# An antibody Fv against a bacterial IS200-like transposase domain

The target was a bacterial transposase IS200-like domain-containing protein.

Target sequence: MPGPLHFSRRNLPHFRLDGASYFITWRLHPTQKELSETERDGVVAILRRFEGHRYRLHGYVVMNDHVHVMVEAVEPWRLHQILHSWKSFSAYTLQRRYGRLGSVWQDESFDRVIRDEAEYAEKRTYILNNPAKRWPNMAGYPWVWAVGE

Starting Fv, numbered sequentially along each chain: VH: DVQLQESGPSLVKPSQTLSLTCSVTGDSVADELNSWIRKFPGNRLEYMGYVMDEDQTGYNPSLKSRISITRDTSKNQYYLDLNSVTTEDTATYYCANGALHYWGQGTLVTVSA VL: DIVLTQSPATLSVTPGNSVSLSCRASQSIGTSLHWYQQKSHESPRLLIKFASTLMSGIPSRFSGSGSGTDFTLSINSVETEDFGMYFCQQTKKSNYTFGGGTKLEIK

Structure prediction before any mutation:
Amino acid sequence: MPGPLHFSRRNLPHFRLDGASYFITWRLHPTQKELSETERDGVVAILRRFEGHRYRLHGYVVMNDHVHVMVEAVEPWRLHQILHSWKSFSAYTLQRRYGRLGSVWQDESFDRVIRDEAEYAEKRTYILNNPAKRWPNMAGYPWVWAVGE
Amino acid sequence: DVQLQESGPSLVKPSQTLSLTCSVTGDSVADELNSWIRKFPGNRLEYMGYVMDEDQTGYNPSLKSRISITRDTSKNQYYLDLNSVTTEDTATYYCANGALHYWGQGTLVTVSA
Amino acid sequence: DIVLTQSPATLSVTPGNSVSLSCRASQSIGTSLHWYQQKSHESPRLLIKFASTLMSGIPSRFSGSGSGTDFTLSINSVETEDFGMYFCQQTKKSNYTFGGGTKLEIK
């Protein structure tokens, strides 16, 4: 769904402050070419791998050179364990299946706890609108999703 | 497929330590939330605790002074030690992982003089 | 600890009829509530995760609903293999807890 999506508080999924919910960003290493479409398919599959076991996804976008995720950890799993698994397994997949060499991702990642419904809605909107902000005339970006569409 | 198997004694004397092993195939103990659960006579289930990555553990507060859960990733096994048992610890003991999707068959442990 | 209270303790039903089992949490747990079936001499079997997500291989006559503190497991047209114990379990807090169970038995 290209372009900005409207989002209201009445349409928000159930938000739980007791479950650790995060907005996370990480980037492709500067030495790497941008992610191809088939590579973005692979990254999306890896984000979904342990959905409903270790974490619950609230949204994601896999851009040409970075990833944003909204995620709720299932206790007692911690954010660093989830993020390490995503980055390690996706790097391995990009190297072995798609022939990339060297460090795939930058070592640093940004994370931020989502504290309330207003911040949740803001980050959801940011994720859904990210492709249209980058490519204003694109119709239908496949590598974006959030709860509620 | 993931399989879990409990092993250990079926009879333990009061005041002794109950020690059980969970052997795992089809999945890695290193990557899981490795849990112990017990079922008392009368069908009450109790989550006992876990061991996971970085040897992180969490224990049921009712057991915290008596319980230890450890793992050996080279053997793909994890363990339960419950100290100072009484007859009230008589139960069927299960190991489980995969967000409690995969369970062992259970082993009945009787605590009796 | 989060206490899960299941009712009724025993539910007698004639095969072919539908039933609902209740689980109530002592505090809000969002949708972090899961349902298990346990038959005699078997290990627990996960039926439904996160209140309403049916596990692969579980018959569609099983369904779950609820959020917050009140949850329901529904079985449409009970079959003879459905008799046994049913437990709810929460993952909102890492000290996971189970409900006391509901025994589903033939009327």
């Amino acid at each position: 769904m290209p372009g900005p999506l409207h989002f209201s508080r009445r349409n928000l999924p159930h938000f739980r402050l007791d479950g650790a919910s995060y907005f996370i960003t990480w980037r492709l290493h500067p030495t790497q070419k941008e992610l191809s479409e088939t590579e973005r398919d692979g990254v999306v599959a890896i984000l979904r791998r342990f959905e409903g076991h270790r974490y619950r996804l609230h949204g994601y976008v896999v851009m040409n050179d970075h990833v944003h995720v909204m995620v709720e950890a299932v206790e007692p799993w911690r954010l660093h364990q989830i993020l390490h698994s995503w980055k390690s397994f996706s790097a391995y997949t990009l190297q072995r299946r798609y022939g990339r060499l060297g460090s795939v991702w930058q070592d640093e990642s940004f994370d931020r706890v989502i504290r309330d419904e207003a911040e949740y809605a803001e980050k959801r909107t940011y994720i859904l609108n990210n492709p249209a902000k980058r490519w204003p005339n694109m119709a239908g970006y496949p590598w974006v999703w959030a709860v509620g569409e | 497929d993931v399989q879990l198997q409990e092993s250990g004694p079926s009879l333990v004397k009061p005041s002794q330590t109950l020690s059980l092993t969970c052997s795992v195939t089809g999945d890695s103990v290193a990557d899981e939330l490795n849990s112990w659960i017990r079922k008392f006579p009368g069908n009450r289930l109790e989550y006992m605790g876990y061991v996971m990555d970085e040897d992180q553990t969490g224990y049921n507060p009712s057991l915290k002074s008596r319980i230890s859960i450890t793992r050996d990733t080279s053997k793909n096994q994890y363990y339960l030690d419950l100290n100072s048992v009484t007859t009230e610890d008589t139960a069927t003991y299960y190991c489980a992982n995969g967000a409690l999707h995969y369970w062992g068959q259970g082993t009945l442990v009787t605590v009796s003089a | 600890d989060i206490v899960l209270t299941q009712s009724p303790a025993t539910l007698s039903v004639t095969p072919g009829n539908s039933v609902s089992l209740s689980c109530r949490a002592s505090q809000s747990i969002g949708t972090s509530l899961h349902w298990y079936q346990q038959k005699s001499h078997e290990s627990p079997r996960l039926l439904i995760k996160f209140a309403s997500t049916l596990m692969s291989g579980i018959p569609s006559r099983f369904s779950g609903s609820g959020s917050g503190t009140d949850f329901t497991l529904s079985i449409n047209s009970v079959e003879t293999e459905d008799f046994g114990m049913y437990f709810c379990q929460q993952t909102k807090k890492s000290n996971y807890t189970f409900g006391g169970g509901t025994k589903l038995e033939i009327k």

All structures and binding effects here are model predictions, and experiments might show something different.

## The aromatic and loop contacts

The first mutant combined heavy-chain G98T with light-chain S94I. G98, in CDR-H3, grazed target H53, while S94, in CDR-L3, hydrogen-bonded through its backbone to target E75 and rested on P76. Predicted affinity decreased sharply, and no reliable pose emerged. Both replacements were larger and β-branched, so crowding was possible, but neither could be blamed individually.

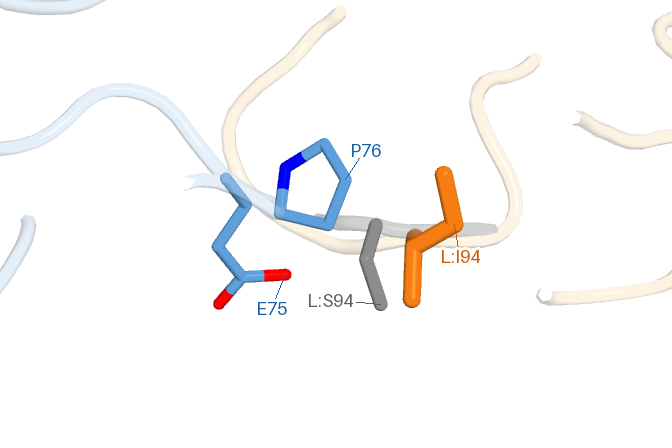
Light-chain S94I beside target E75 and P76, with the old side chain gray, the new one orange and target residues blue. These views use one predicted model apiece and draw its polar contacts as dashes; the description keeps to bonds found in a majority of the models.

Light-chain F50K changed a CDR-L2 ring that lay against target G52 and R56. It was predicted to be severely damaging, leaving no dependable model of the complex. Lysine probably gave up a flat packing surface while bringing positive charge near the arginine.

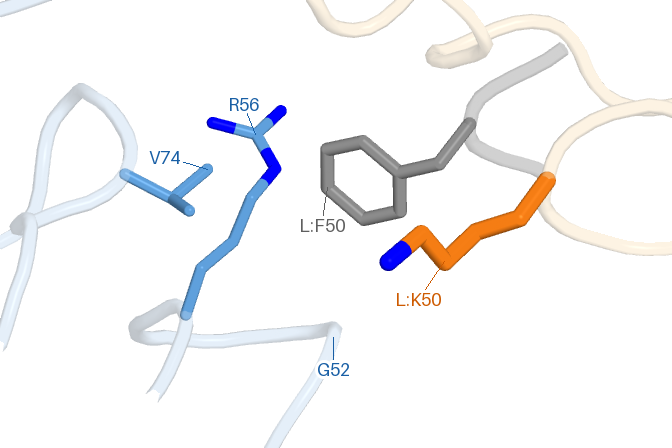
Light-chain F50K with target G52, R56 and V74.

Light-chain Y96G replaced a CDR-L3 tyrosine that packed against target E75 and hydrogen-bonded to its backbone. Computed binding went far down, and the Fv could not be placed with confidence. Removing the whole side chain presumably cost both the packing and the hydrogen bond.

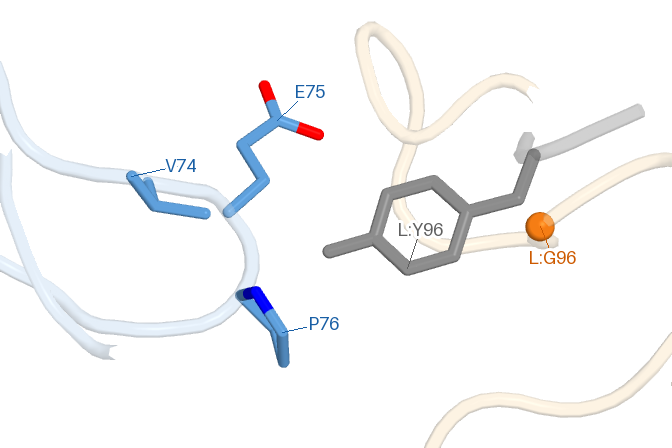
Light-chain Y96G with target V74, E75 and P76.

Heavy-chain L33Y enlarged a CDR-H1 residue that sat against target P76 and W77. This was predicted to destabilize the complex greatly, again without a trustworthy pose. The rigid ring may have been too big for a space that suited leucine.

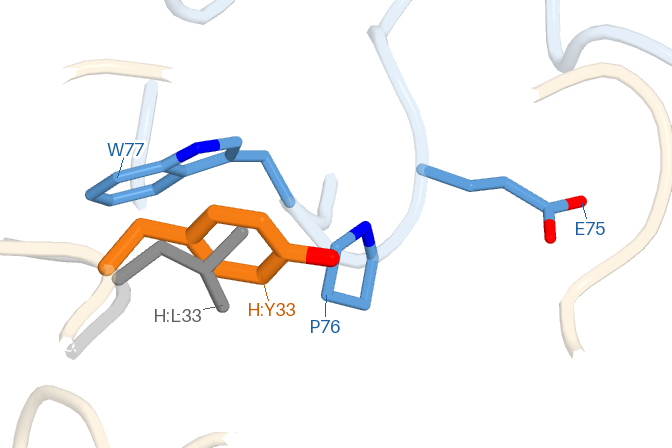
Heavy-chain L33Y, laid onto the earlier design's pose, with target E75, P76 and W77.

## The heavy chain near target H53 and Q81

Heavy-chain G98H added a ring where glycine had only brushed target H53. The mutation was predicted to be tolerated, with no clear gain, and the starting Fv remained the best design so far. The histidine packed against H53, so there was room for it, but the added contact brought no evident benefit.

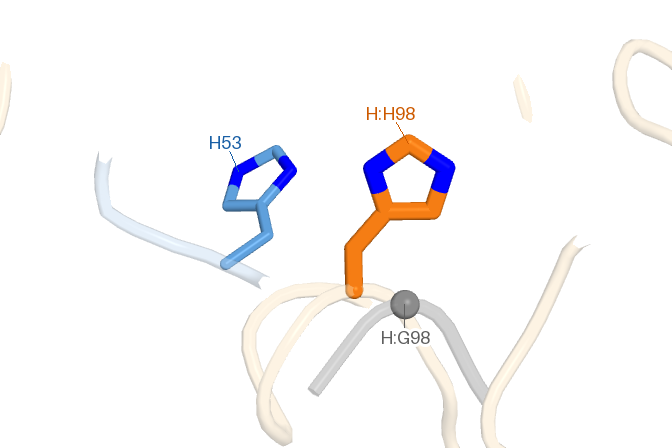
Heavy-chain G98H next to target H53.

Heavy-chain D53T removed a CDR-H2 charge in marginal contact with target Q81. Predicted affinity was essentially unchanged, and the mutation was not kept. Threonine made equally little contact, suggesting that the charge mattered little. Elsewhere, light-chain F50 reached target V74, while heavy-chain M52 lost target P76.

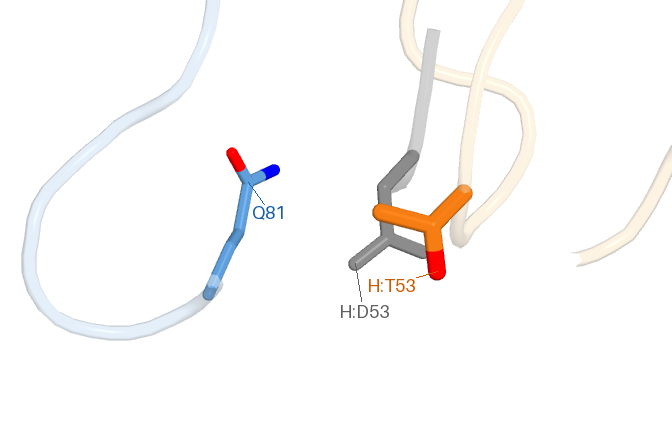
Heavy-chain D53T next to target Q81.

## CDR-L3 and the surrounding loops

Heavy-chain H101Y was paired with light-chain S94V. H101, in CDR-H3, had no steady target contact, and S94 had its backbone bond to target E75 and its packing on P76. Computed binding went up, making this the best design so far. V94 kept both interactions and also packed against E75, as might suit a small nonpolar side chain, while Y101 still made no steady contact. In CDR-H1, heavy-chain D31 gained a salt bridge to target R49 and packing against target F50. The credit could not be divided between the mutations.

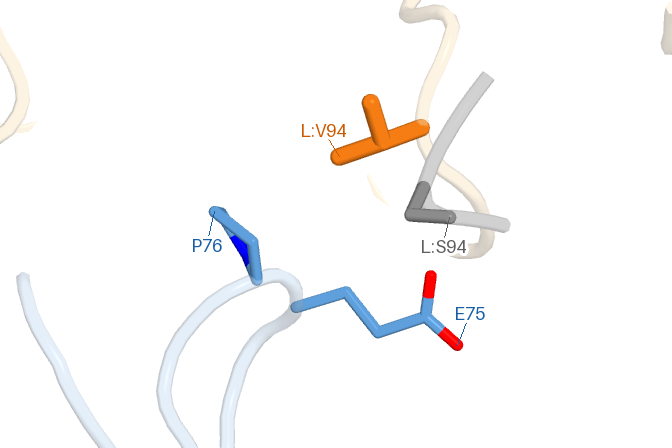
Light-chain S94V with target E75 and P76.

On that background came light-chain I29L/V94M. I29, in CDR-L1, had no lasting contact with the target, whereas V94 engaged target E75 and P76. Computed binding held level, and the pair was not carried forward. L29 likewise made no steady contact, and M94 retained only the packing on P76. The backbone bond at position 94 therefore seemed dispensable, unless I29L compensated for its loss.

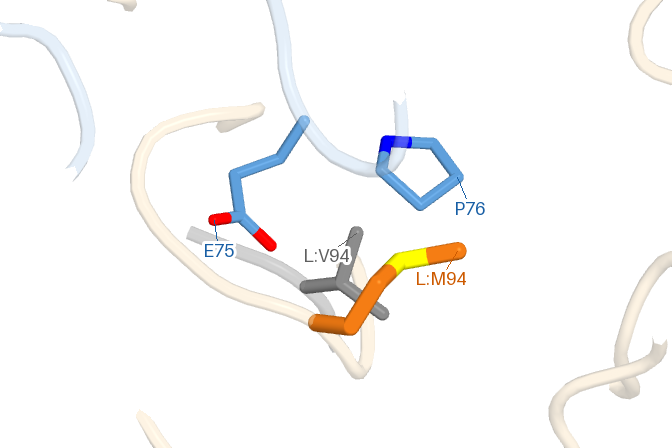
Light-chain V94M with target E75 and P76.

## CDR-H2 and CDR-L2

Heavy-chain D53E lengthened an aspartate that, in the best design so far, skimmed target W77. Predicted affinity decreased. The glutamate hydrogen-bonded to and packed against target Q81, and light-chain K92 gained contact with target D18, but heavy-chain D31 lost its salt bridge to target R49 and its packing on target F50. Since the shorter threonine had been tolerated, the extra reach may have pulled the heavy chain away from more valuable contacts.

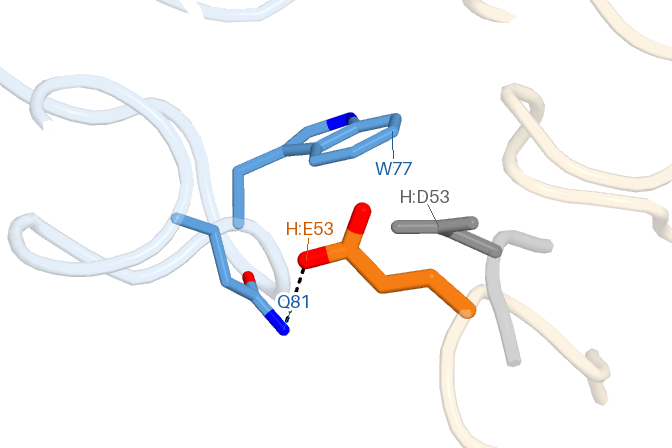
Heavy-chain D53E with target W77 and Q81.

The next mutant joined heavy-chain Q56D to light-chain F50L. Q56, in CDR-H2, lightly touched target P76 and Q81, and F50 covered target G52 and R56. The pair was predicted to be highly damaging and yielded no credible pose. Either the shorter, charged aspartate or the missing aromatic ring could have been responsible.

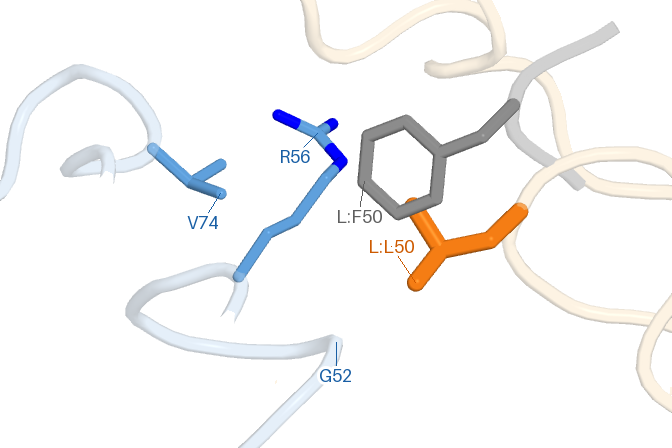
Light-chain F50L with target G52, R56 and V74.

## The CDR3 loops around target H53, V74 and E75

Light-chain T91N altered a CDR-L3 residue at the fringe of target V74. It was predicted to be advantageous and joined the best design so far. N91 only grazed V74 and E75, so its own contacts did not explain the gain. Heavy-chain Y101 now packed against target H53, and light-chain K92 against target D18, perhaps because the loops had settled differently.

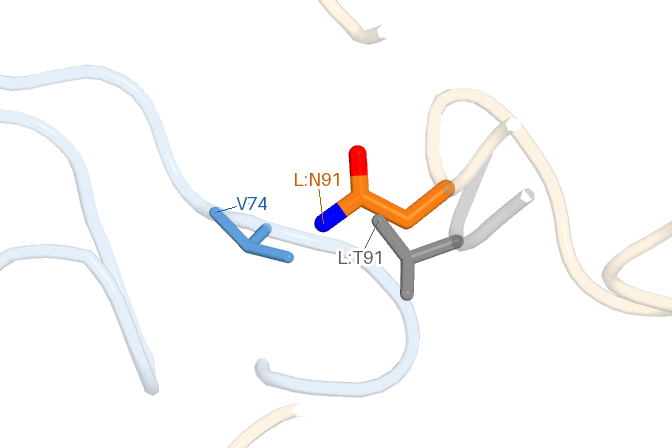
Light-chain T91N next to target V74.

Heavy-chain A99N replaced a CDR-H3 alanine that rested against target H53. Predicted affinity increased, and this mutation was also carried forward. Asparagine preserved the packing and added a hydrogen bond to the H53 backbone, which its short amide was apparently well placed to reach. Heavy-chain Y101 extended its contact to target G52, and light-chain F50 to target V74.

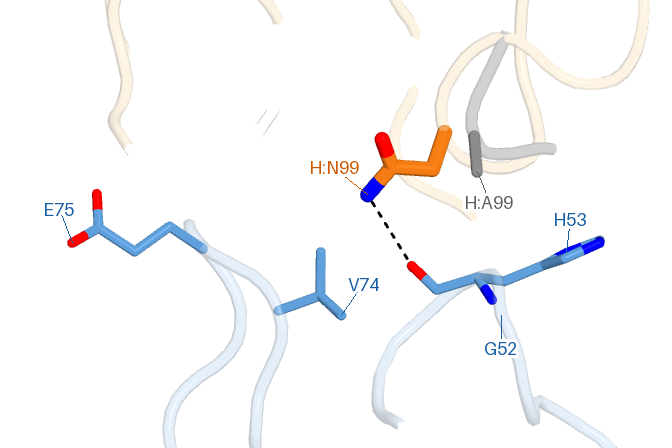
Heavy-chain A99N with target G52, H53, V74 and E75.

Light-chain Y96F removed just the hydroxyl from the tyrosine that packed against target E75 and bonded to its backbone. Computed binding went down steeply. F96 made only glancing contact with E75 and P76, and heavy-chain D31, D53 and Y101 lost their packing on target F50, W77 and G52, respectively. Together with Y96G, this suggested that the hydroxyl anchored the ring and helped seat the whole Fv.

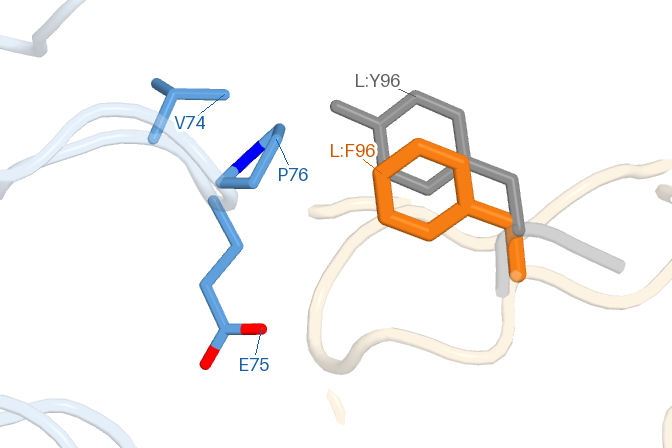
Light-chain Y96F with target V74, E75 and P76.

## The CDR1 loops and the surface around target G52

Heavy-chain D31R/N99Y changed two polar contacts. D31 formed a salt bridge with target R49, packed against target F50 and bonded through its backbone to target R54, while N99 packed against target H53 and bonded to its backbone. The mutant was predicted to destabilize the complex strongly. R31 kept the backbone bond but put positive charge close to R49, and Y99 packed against H53 without a hydrogen bond. Heavy-chain D53 and Y101 also lost their packing. Repulsion and the missing bond were both plausible causes, and this mutant could not separate them.

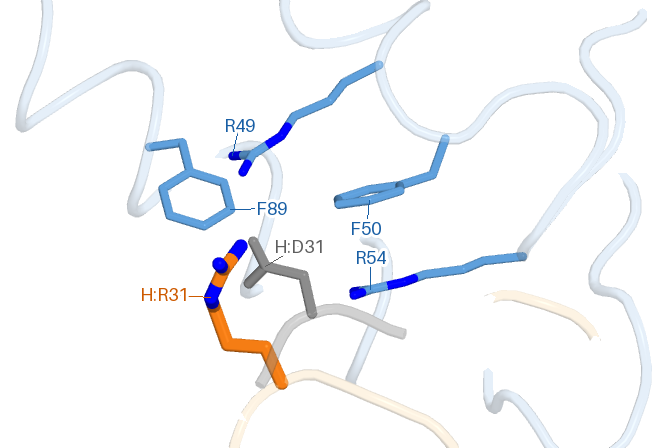
Heavy-chain D31R with target R49, F50, R54 and F89.

Light-chain G30N gave a side chain to a CDR-L1 glycine that just reached target D18. It was predicted to be tolerated without improving anything, and was left out. N30 made no steady target contact, consistent with a peripheral position.

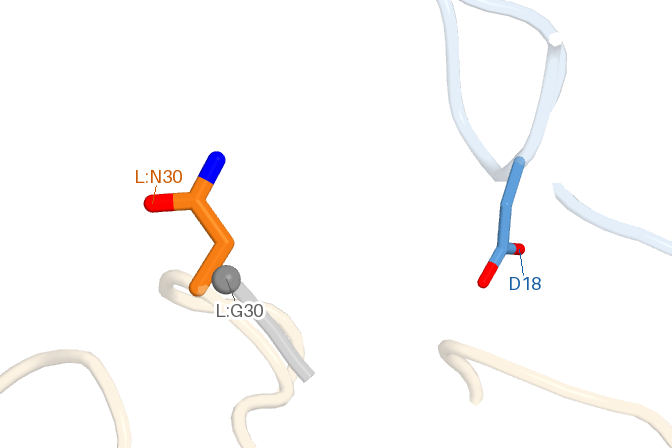
Light-chain G30N near target D18.

Light-chain F50L was then tried alone, replacing a ring that now spanned target G52, R56 and V74. Predicted affinity decreased greatly. The pose shifted, with leucine against target E51 and G52. Heavy-chain E32 and E54 formed salt bridges to target R54 and R78, and heavy-chain L33 met target W77. However, heavy-chain D31 lost its contacts with target F50 and R54, and heavy-chain E32 lost its hydrogen bond to target H53. With lysine also damaging, the position appeared to need a flat ring, as hydrophobicity alone was insufficient. This mutation might also have accounted for the earlier double mutant's result.

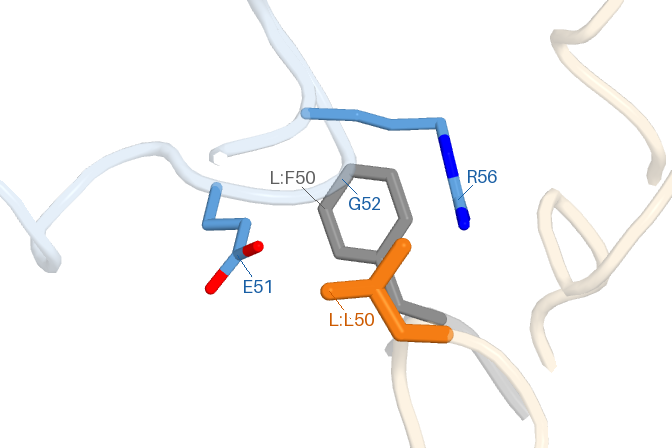
Light-chain F50L with target E51, G52 and R56, with the old binder laid onto the new pose.

## What the target wants from a binder

The best design overall carried heavy-chain A99N/H101Y and light-chain T91N/S94V. Its predicted affinity was far above that of the starting Fv, and its interface was modelled with confidence.

Final design: VH: DVQLQESGPSLVKPSQTLSLTCSVTGDSVADELNSWIRKFPGNRLEYMGYVMDEDQTGYNPSLKSRISITRDTSKNQYYLDLNSVTTEDTATYYCANGNLYYWGQGTLVTVSA VL: DIVLTQSPATLSVTPGNSVSLSCRASQSIGTSLHWYQQKSHESPRLLIKFASTLMSGIPSRFSGSGSGTDFTLSINSVETEDFGMYFCQQNKKVNYTFGGGTKLEIK

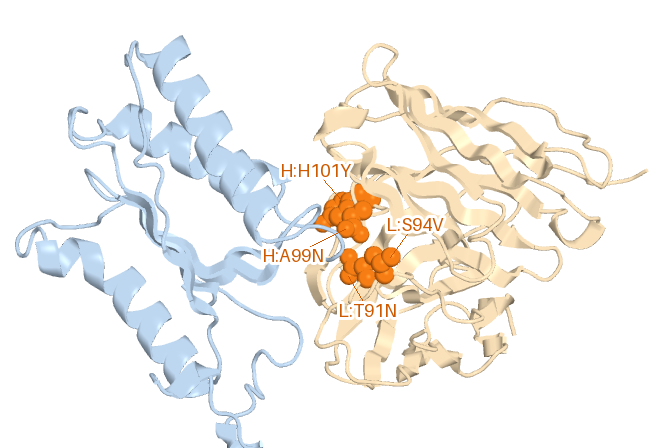
The whole final complex, with the target pale blue, the binder pale orange and the side chains that differ from the start as orange spheres.

The predictions favored two aromatic anchors on the light chain: phenylalanine at 50 over target G52, R56 and V74, and tyrosine at 96 hydrogen-bonded to the target E75 backbone. On the heavy chain, they favored a short amide at 99 for the target H53 backbone and a moderately sized aliphatic residue at 33 against target P76. Light-chain N91 also helped, probably indirectly. Heavy-chain D31 opposite target R49, heavy-chain Y101 over target G52 and H53, and light-chain V94 on target E75 and P76 all fitted the preferred pose, although none was tested alone.

The predictions argued against losing the light-chain F50 ring or Y96 hydroxyl, placing tyrosine at heavy-chain 33, or lengthening heavy-chain D53 to glutamate. Positive charge beside target R49 or R56 was suspect as well. New hydrogen bonds and salt bridges did not raise computed binding when they came at the expense of established contacts.